Designing a minibinder against a Brassica membrane-anchored ubiquitin-fold protein

The starting design is a helical minibinder of 76 residues, which lays its third and fourth helices across strands and loops of a membrane-anchored ubiquitin-fold protein from Brassica. Every structure and effect described here comes from computational prediction, and none has been measured.

Target sequence: MGSEDWIELKFRLADGTDIGPSKYSPSMTVSSLKEKIISQWPKDSEYIPLSVNDVKLITAGKILDNNRTLAESRLPVGVISTVHLLFPPPTSHKKSEELQVDPPIKNRCLCTIL

Starting binder: NRLRERYERIRKKFVRIFLYLMGNEIEAEKLADKTLKLSEPIIDFIDEIFDDMLENGGSEEFLKFVMNWVKAWVNQ

Here is the predicted structure of the unmutated complex.
Amino acid sequence: MGSEDWIELKFRLADGTDIGPSKYSPSMTVSSLKEKIISQWPKDSEYIPLSVNDVKLITAGKILDNNRTLAESRLPVGVISTVHLLFPPPTSHKKSEELQVDPPIKNRCLCTIL
Amino acid sequence: NRLRERYERIRKKFVRIFLYLMGNEIEAEKLADKTLKLSEPIIDFIDEIFDDMLENGGSEEFLKFVMNWVKAWVNQ
Repeated sequence: MGSEDWIELKFRLADGTDIGPSKYSPSMTVSSLKEKIISQWPKDSEYIPLSVNDVKLITAGKILDNNRTLAESRLPVGVISTVHLLFPPPTSHKKSEELQVDPPIKNRCLCTIL
Repeated sequence: NRLRERYERIRKKFVRIFLYLMGNEIEAEKLADKTLKLSEPIIDFIDEIFDDMLENGGSEEFLKFVMNWVKAWVNQ
């Protein structure tokens, strides 16, 4: 009965490409969804996200929380939802946080507290 | 000139949103003009996000997040 309630998502990327649409389990967490998307990322893409934490998923005027399931995020069933996938531009490479691997600055310029 | 007309509509939308966030028309127009120099896919991506937020009542905090993300792209 409930196994027919797949959530269908299409991901729109800033470079104009789309991933999907594909069907996902409502019980899947947003963080697991991000991992799956990154694993399927086009290998010849000009821009590749660095980690799950760099990726934001935006739909219906909100940013999806990593710790919630797709069902808890209230994504609809039976329609294809467009989700915008935001990641930092590659050349922004931590201007504000200093890319230099200096551990004391991991705390770096609290401008990255967000 | 359909492309020009489309970008003029997008520019007005971006200026309105940036003006709301920044409180300064000159700065809002500067950012909008810089944004429109990005590639068409990125411009359309931003436009779609703003439409989603307008339709769904996105918070001012979310709007600011997106504006700062836009600034990161235009400063490349």

On binder helix 3, Phe45 rests against the target's Arg12, Leu13, Ala14, His84 and Leu86, with Ile49 also meeting the last two. Binder Glu48 forms a salt bridge with target Arg12 and a hydrogen bond with His84, while binder Asp52 hydrogen-bonds to the backbone of the target's Ala60–Gly61 loop. On helix 4, Phe62 and Phe65 lie around target Ile63, and Trp69 and Trp73 follow the target from Leu86 to Pro90. Each step makes substitutions in the running best, initially this design.

Step 1. It would seem that Asn24 to Ser leaves predicted affinity for the target about where it was. This binder loop position makes no lasting contact with either side chain, so exchanging small polar groups probably matters little. Asn24 stays.

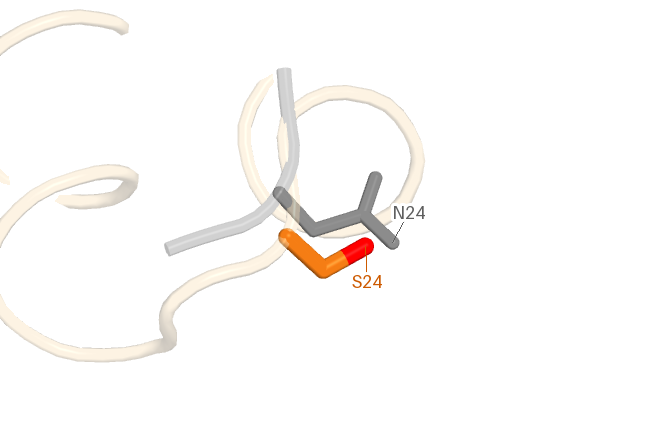
Asn24 to Ser, with the old side chain gray and the new one orange; target residues, blue in the close-ups, are too distant to appear here. Here and below, any dashes link polar atoms that lie close in one sampled model; a bond that most other predictions lack is treated as absent in the text.

Step 2. In the Phe45 to Ala variant, the binder's modelled hold on the target is much weaker. Where the ring spanned both target segments, Arg12–Ala14 and His84–Leu86, the methyl only grazes Leu13 and Ala14. The binder shifts, and its Glu48 loses the hydrogen bond to target His84. The likely cost is the removal of nonpolar bulk from the middle of the interface, and Phe45 is kept.

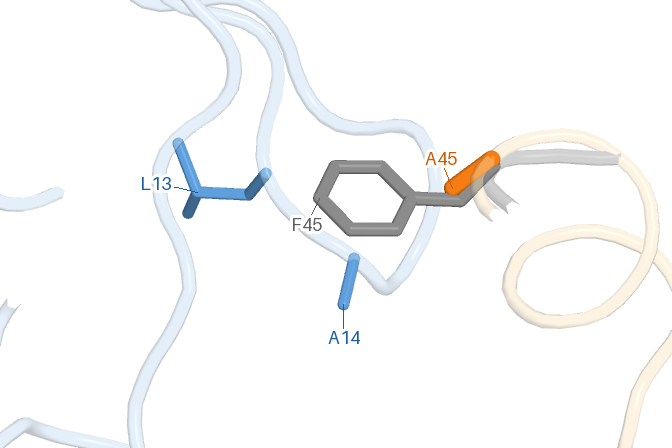
Phe45 to Ala beside target Leu13 and Ala14, with the old binder laid onto the new pose.

Step 3. The paired change of Asp52 to His and Gln76 to Trp seems to do little to predicted binding. His52 gives up the hydrogen bonds to the target's Ala60–Gly61 loop and leans on target His84. Trp76 leaves target Thr91 for Tyr47, Pro89 and Pro90, hydrogen-bonding to the Pro90 backbone, and the pose moves. Gains and losses may cancel, and neither substitution is retained.

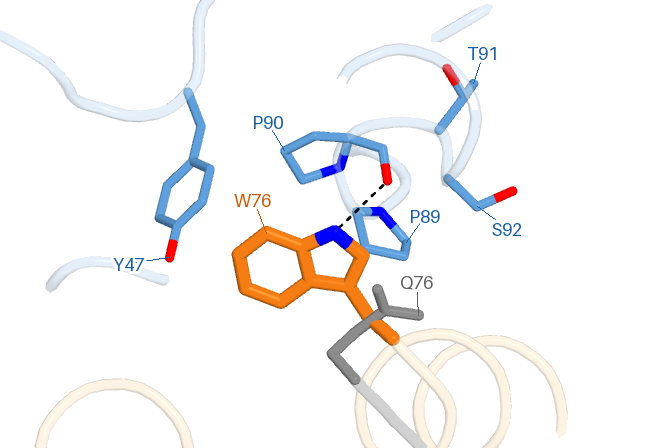
Gln76 to Trp among target Tyr47, Pro89, Pro90, Thr91 and Ser92.

Step 4. Carrying Arg2 to Pro and Asp52 to Trp, the binder forms a predicted interaction stronger than that of the running best. Position 2, in helix 1, is off the interface throughout. Trp52 trades the aspartate's hydrogen bonds for a ring lying against target Ala60 and Gly61. Binder Phe65 reaches target Ile58 and binder Trp73 bonds to the backbone of target Phe87, although a few contacts along helix 3 lapse. The credit cannot be divided, and both substitutions go forward.

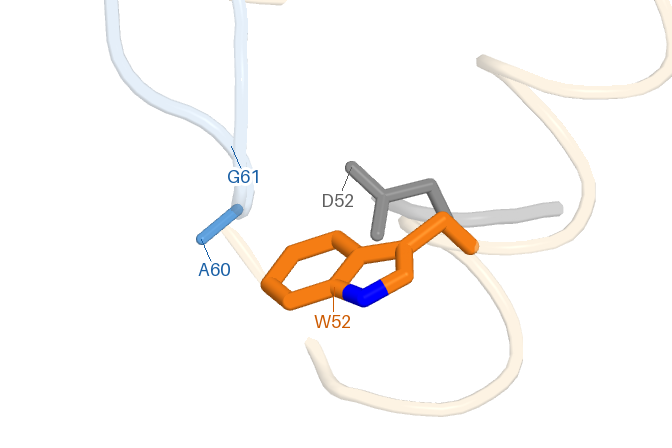
Asp52 to Trp beside target Ala60 and Gly61, with the old binder laid onto the new pose.

Step 5. It would seem that Ile49 to Leu leaves predicted affinity far lower. Leucine keeps the contact with target His84 and adds Leu86, but binder Glu48 loses its hydrogen bond to His84, and binder Phe65 leaves target Ile58 and Leu86. Since these side chains are isomers, I suspect shape: moving the branch outward may disturb the neighbours in a tight space. Ile49 remains.

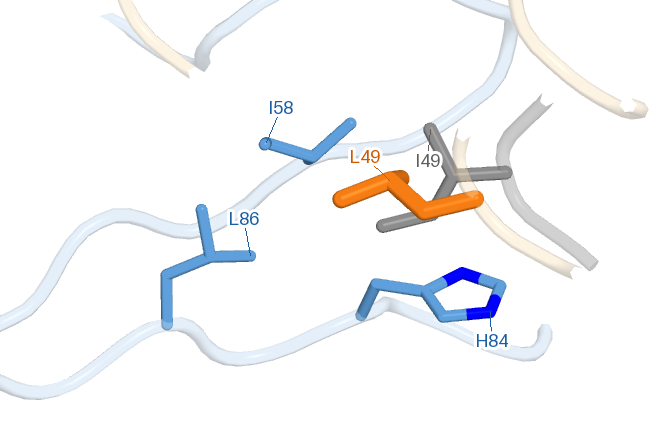
Ile49 to Leu near target Ile58, His84 and Leu86.

Step 6. In the variant with Lys30 to Arg and Phe62 to Glu, the computed hold on the target is stronger. Position 30, in helix 2, touches the target in neither form. Glu62 gives up the ring's contacts with target Ile58 and Gly61, stays against Lys62 and Ile63, and gains a hydrogen bond to the Ile63 backbone. Binder Ile42, Ile49 and Met53 pick up target Ala14, Leu86 and Ile58 respectively, while Trp52 and Phe65 shed some contacts. An acid plausibly suits this edge with its available backbone NH, though the effect is not isolated. Both substitutions join the running best.

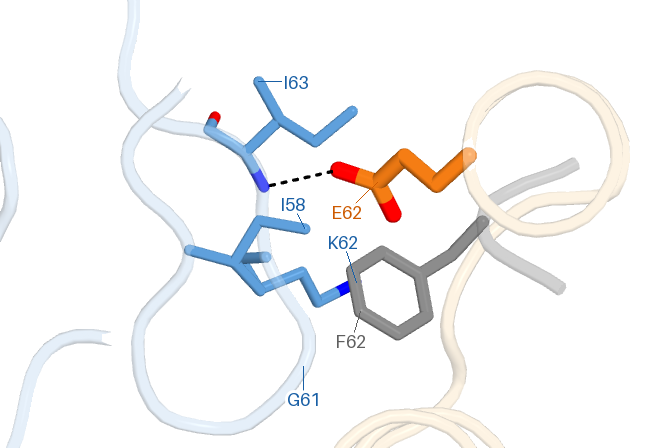
Phe62 to Glu beside target Ile58, Gly61, Lys62 and Ile63.

Step 7. The combination of Glu48 to Asp and Gly58 to Lys seems to hurt predicted binding badly. Asp48, shorter by a methylene, loses the salt bridge to target Arg12 and only brushes His84, where there was a hydrogen bond. In the binder's loop, Lys58 is as marginal a contact as the glycine, but the pose shifts and neighbouring Gly57 loses its backbone hydrogen bond to target Lys62. Lost reach, lost loop flexibility or both could be responsible. Both are dropped.

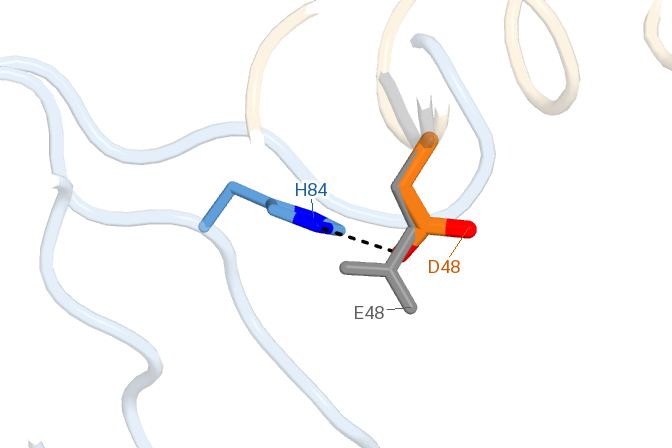
Glu48 to Asp near target His84, with the old binder laid onto the new pose.

Step 8. Carrying Trp52 to Glu, the binder is predicted to engage the target more strongly than the running best does. Tryptophan was by now merely resting on target Ala60. Glutamate keeps that contact and restores hydrogen bonds to the Ala60 and Gly61 backbone, and binder Asn56 also bonds to the Ala60 backbone. This substitution comes alone, so the gain is its own, probably because a carboxylate pairs well with the loop's NH groups. Glu52 is carried forward.

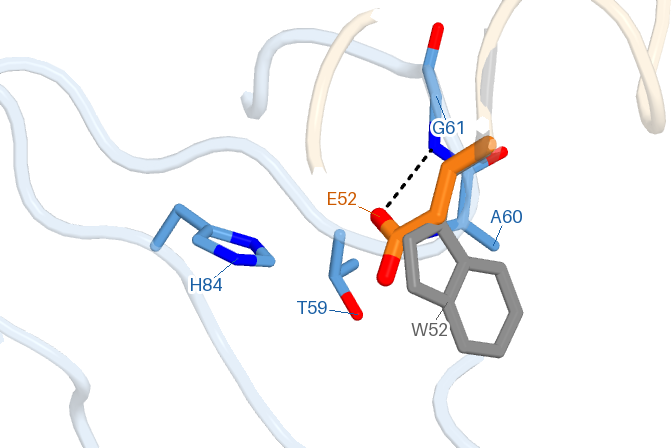
Trp52 to Glu beside target Thr59, Ala60, Gly61 and His84, with the old binder laid onto the new pose.

Step 9. It would seem that Asn68 to Leu leaves expected affinity essentially unchanged. The asparagine, on helix 4, has no persistent partner, and leucine only skims Ile113 and Leu114 at the end of the target's tail. That presumably buries too little surface to matter, and Asn68 stays.

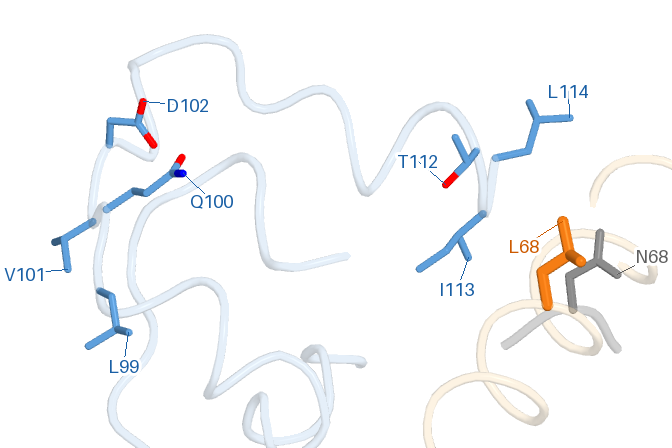
Asn68 to Leu near target Leu99 to Asp102 and Thr112 to Leu114.

Step 10. In the variant with Phe45 to Met and Leu63 to Met, the modelled hold is about the same. Met45 covers the ring's patch on the target except for Leu85, which Phe45 had also come to touch, and binder position 63 stays off the interface. The hydrogen bond to target His84 passes from binder Glu48 to Glu52. Set beside alanine, this suggests that position 45 needs nonpolar bulk more than aromaticity. Neither substitution is kept.

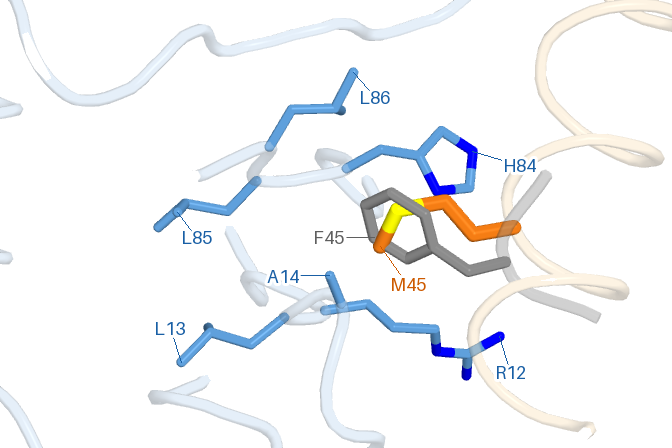
Phe45 to Met against target Arg12 to Ala14 and His84 to Leu86.

Step 11. Changing Ile42 to Met and Glu52 to Leu seems to make no real difference to predicted binding. Met42 stays against target Ala14 and adds a backbone-to-backbone hydrogen bond with it. Leu52 still touches target Ala60, but its side chain cannot hydrogen-bond to the loop. Either one substitution offsets the other or those loop bonds are dispensable here. The running best stands.

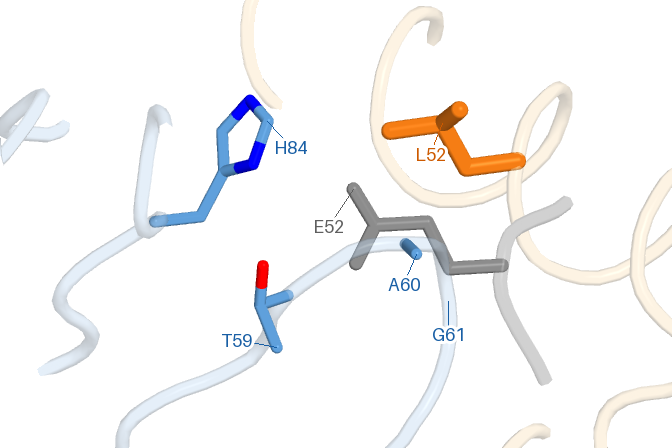
Glu52 to Leu beside target Thr59, Ala60, Gly61 and His84.

Step 12. Carrying Glu62 to Asp, the binder forms a predicted interaction that roughly matches that of the running best. The shorter acid lets go of target Lys62 but still touches Ile63 and bonds to its backbone. The Lys62 contact therefore looks expendable, and Glu62 is left in place.

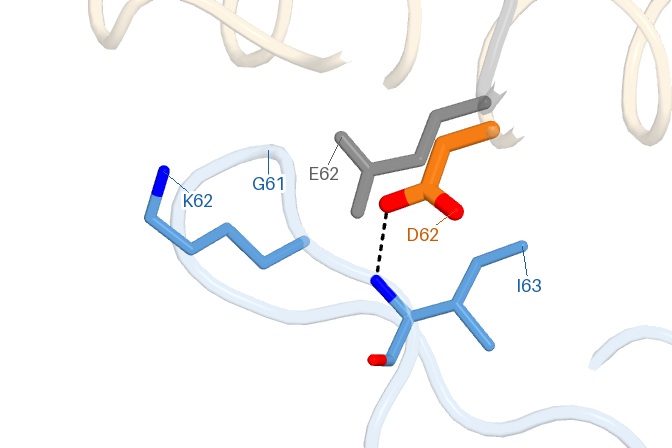
Glu62 to Asp beside target Gly61, Lys62 and Ile63.

Step 13. It would seem that Gly57 to Asp with Trp69 to Ile leaves computed affinity lower. Asp57 preserves the backbone hydrogen bond to target Lys62. Ile69 meets target Leu86, Phe87 and Pro88, but lacks the indole's reach to Ala14 and its hydrogen bond to the Phe87 backbone. The pose shifts, and binder Trp73 loses its own bond to that backbone. Losing the indole is the more visible explanation, though replacing a loop glycine may also cost something. Both are set aside.

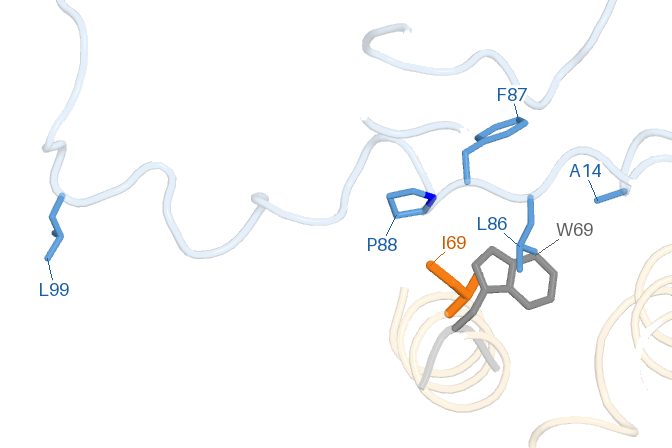
Trp69 to Ile among target Ala14, Leu86, Phe87, Pro88 and Leu99.

Step 14. In the variant with Ile49 to Tyr and Phe65 to Tyr, the predicted hold is far weaker. Tyr65 meets target Lys56 and Ile63 just as phenylalanine did. Tyr49 keeps target Ile58 but abandons His84 and Leu86 for Gly61, while binder Met53 loses target Ile58 and binder Glu52 loses its bond to target Ala60. A poor fit at position 49 would agree with the leucine result, but the hydroxyl at 65 may contribute. Neither goes forward.

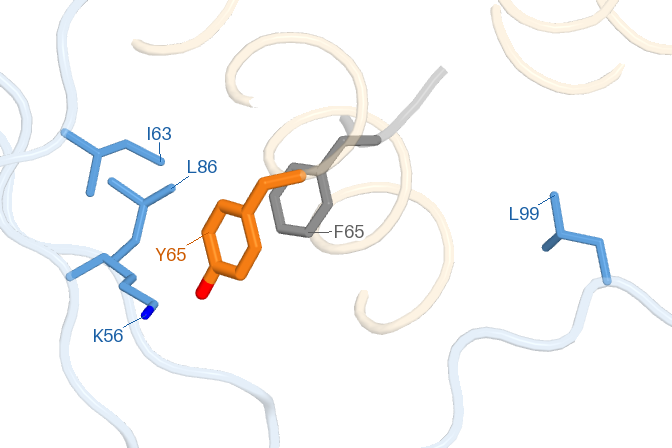
Phe65 to Tyr near target Lys56, Ile63, Leu86 and Leu99.

Step 15. The paired change of Tyr20 to Phe and Glu60 to Gln seems to do nothing appreciable to predicted binding. Neither original residue has a regular partner on the target. Phe20, in helix 1, and Gln60, in helix 4, only brush the target's tail at Ile113 and Leu110 respectively, probably too lightly to count. The running best is unchanged.

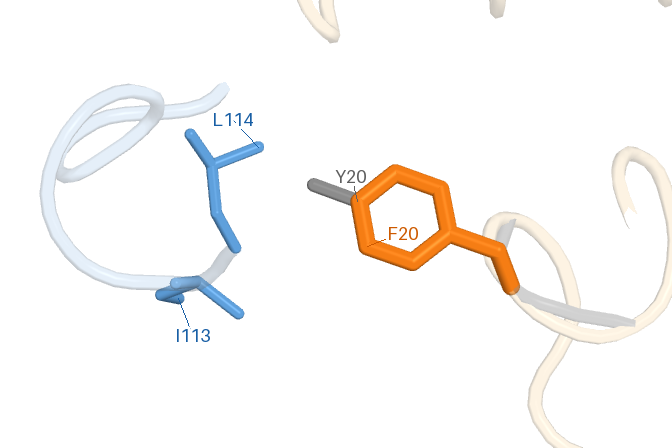
Tyr20 to Phe near target Ile113 and Leu114, with the old binder laid onto the new pose.

Step 16. Carrying Leu21 to Ala and Phe45 to Tyr, the binder is expected to interact more weakly than the running best. Tyr45 keeps most of the ring's contacts and adds hydrogen bonds to the backbone of target Arg12 and Leu85, yet binder Trp73 comes away from target Phe87 and Pro88. Burying a hydroxyl may cost more than those bonds repay. Alternatively, although position 21 is off the interface, trimming it may loosen the binder's fold. Both are discarded.

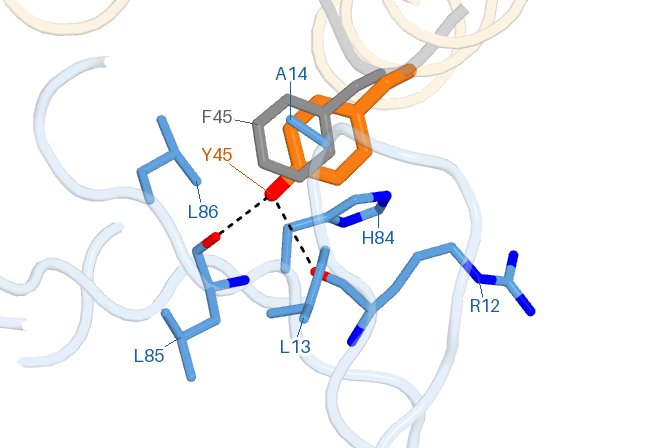
Phe45 to Tyr against target Arg12 to Ala14 and His84 to Leu86.

Step 17. It would seem that Glu52 to Phe with Asn68 to Val leaves predicted affinity lower. Phe52 lies against target Ala60 and His84 without the glutamate's hydrogen bonds, and binder Asn56 also loses its bond to the Ala60 backbone. Val68 makes only glancing contact with target Leu99. The loss at the loop echoes the comparison of tryptophan with glutamate, but valine is also a poor helix former, so the cause is uncertain. Neither is adopted.

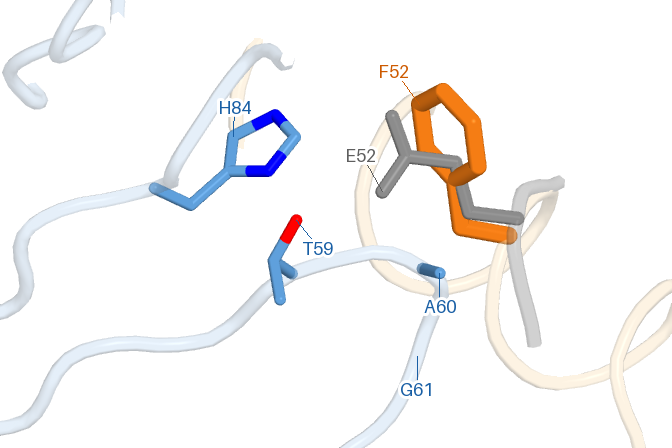
Glu52 to Phe beside target Thr59, Ala60, Gly61 and His84.

The best design overall is the one from step 8, which differs from the start by Arg2 to Pro, Lys30 to Arg, Asp52 to Glu and Phe62 to Glu. It is predicted to bind far better than the starting design, and its interface is modelled with confidence.

Final binder: NPLRERYERIRKKFVRIFLYLMGNEIEAERLADKTLKLSEPIIDFIDEIFDEMLENGGSEEELKFVMNWVKAWVNQ

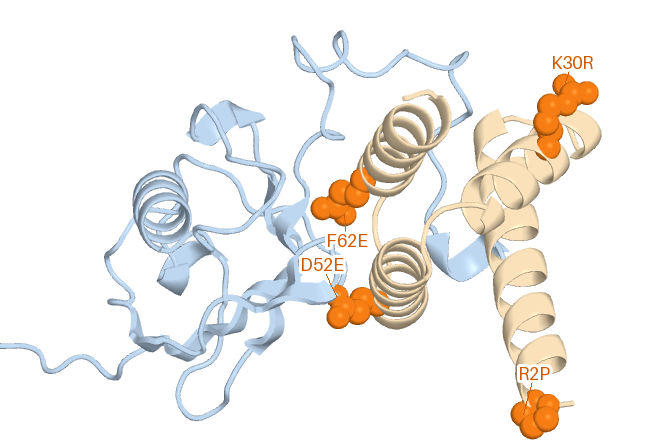
The final complex, with the target pale blue, the binder pale orange and the side chains that differ from the start as orange spheres.

For this target, the predictions favor a closely fitted nonpolar centre with polar partners around it. Binder position 45 needs a large nonpolar side chain, Phe or apparently Met, across the target's Arg12–Ala14 and His84–Leu86 segments. Position 49 does best as Ile, against target Ile58, His84 and Leu86. On helix 4, the favored design keeps Phe65 against target Lys56 and Ile63, with Trp69 and Trp73 bonding to the backbone of target Phe87, though Trp73 itself is never varied.

Around that centre, the predictions favor acids: Glu48 reaching target Arg12 and His84, Glu52 at the target's Ala60–Gly61 loop, and Glu or Asp at binder position 62 meeting the backbone of target Ile63. Position 52 has some latitude, since Leu is tolerated alongside Met42.

The clearest things to avoid are Ala at binder position 45 and Leu at 49, and Trp at 52 does less well than Glu. Shortening Glu48, replacing Trp69 or the loop glycines 57 and 58, placing Phe at 52, and placing Tyr at 45, 49 or 65 are also suspect, although each appears only in a paired change. Light contacts with the target's tail bring no predicted gain.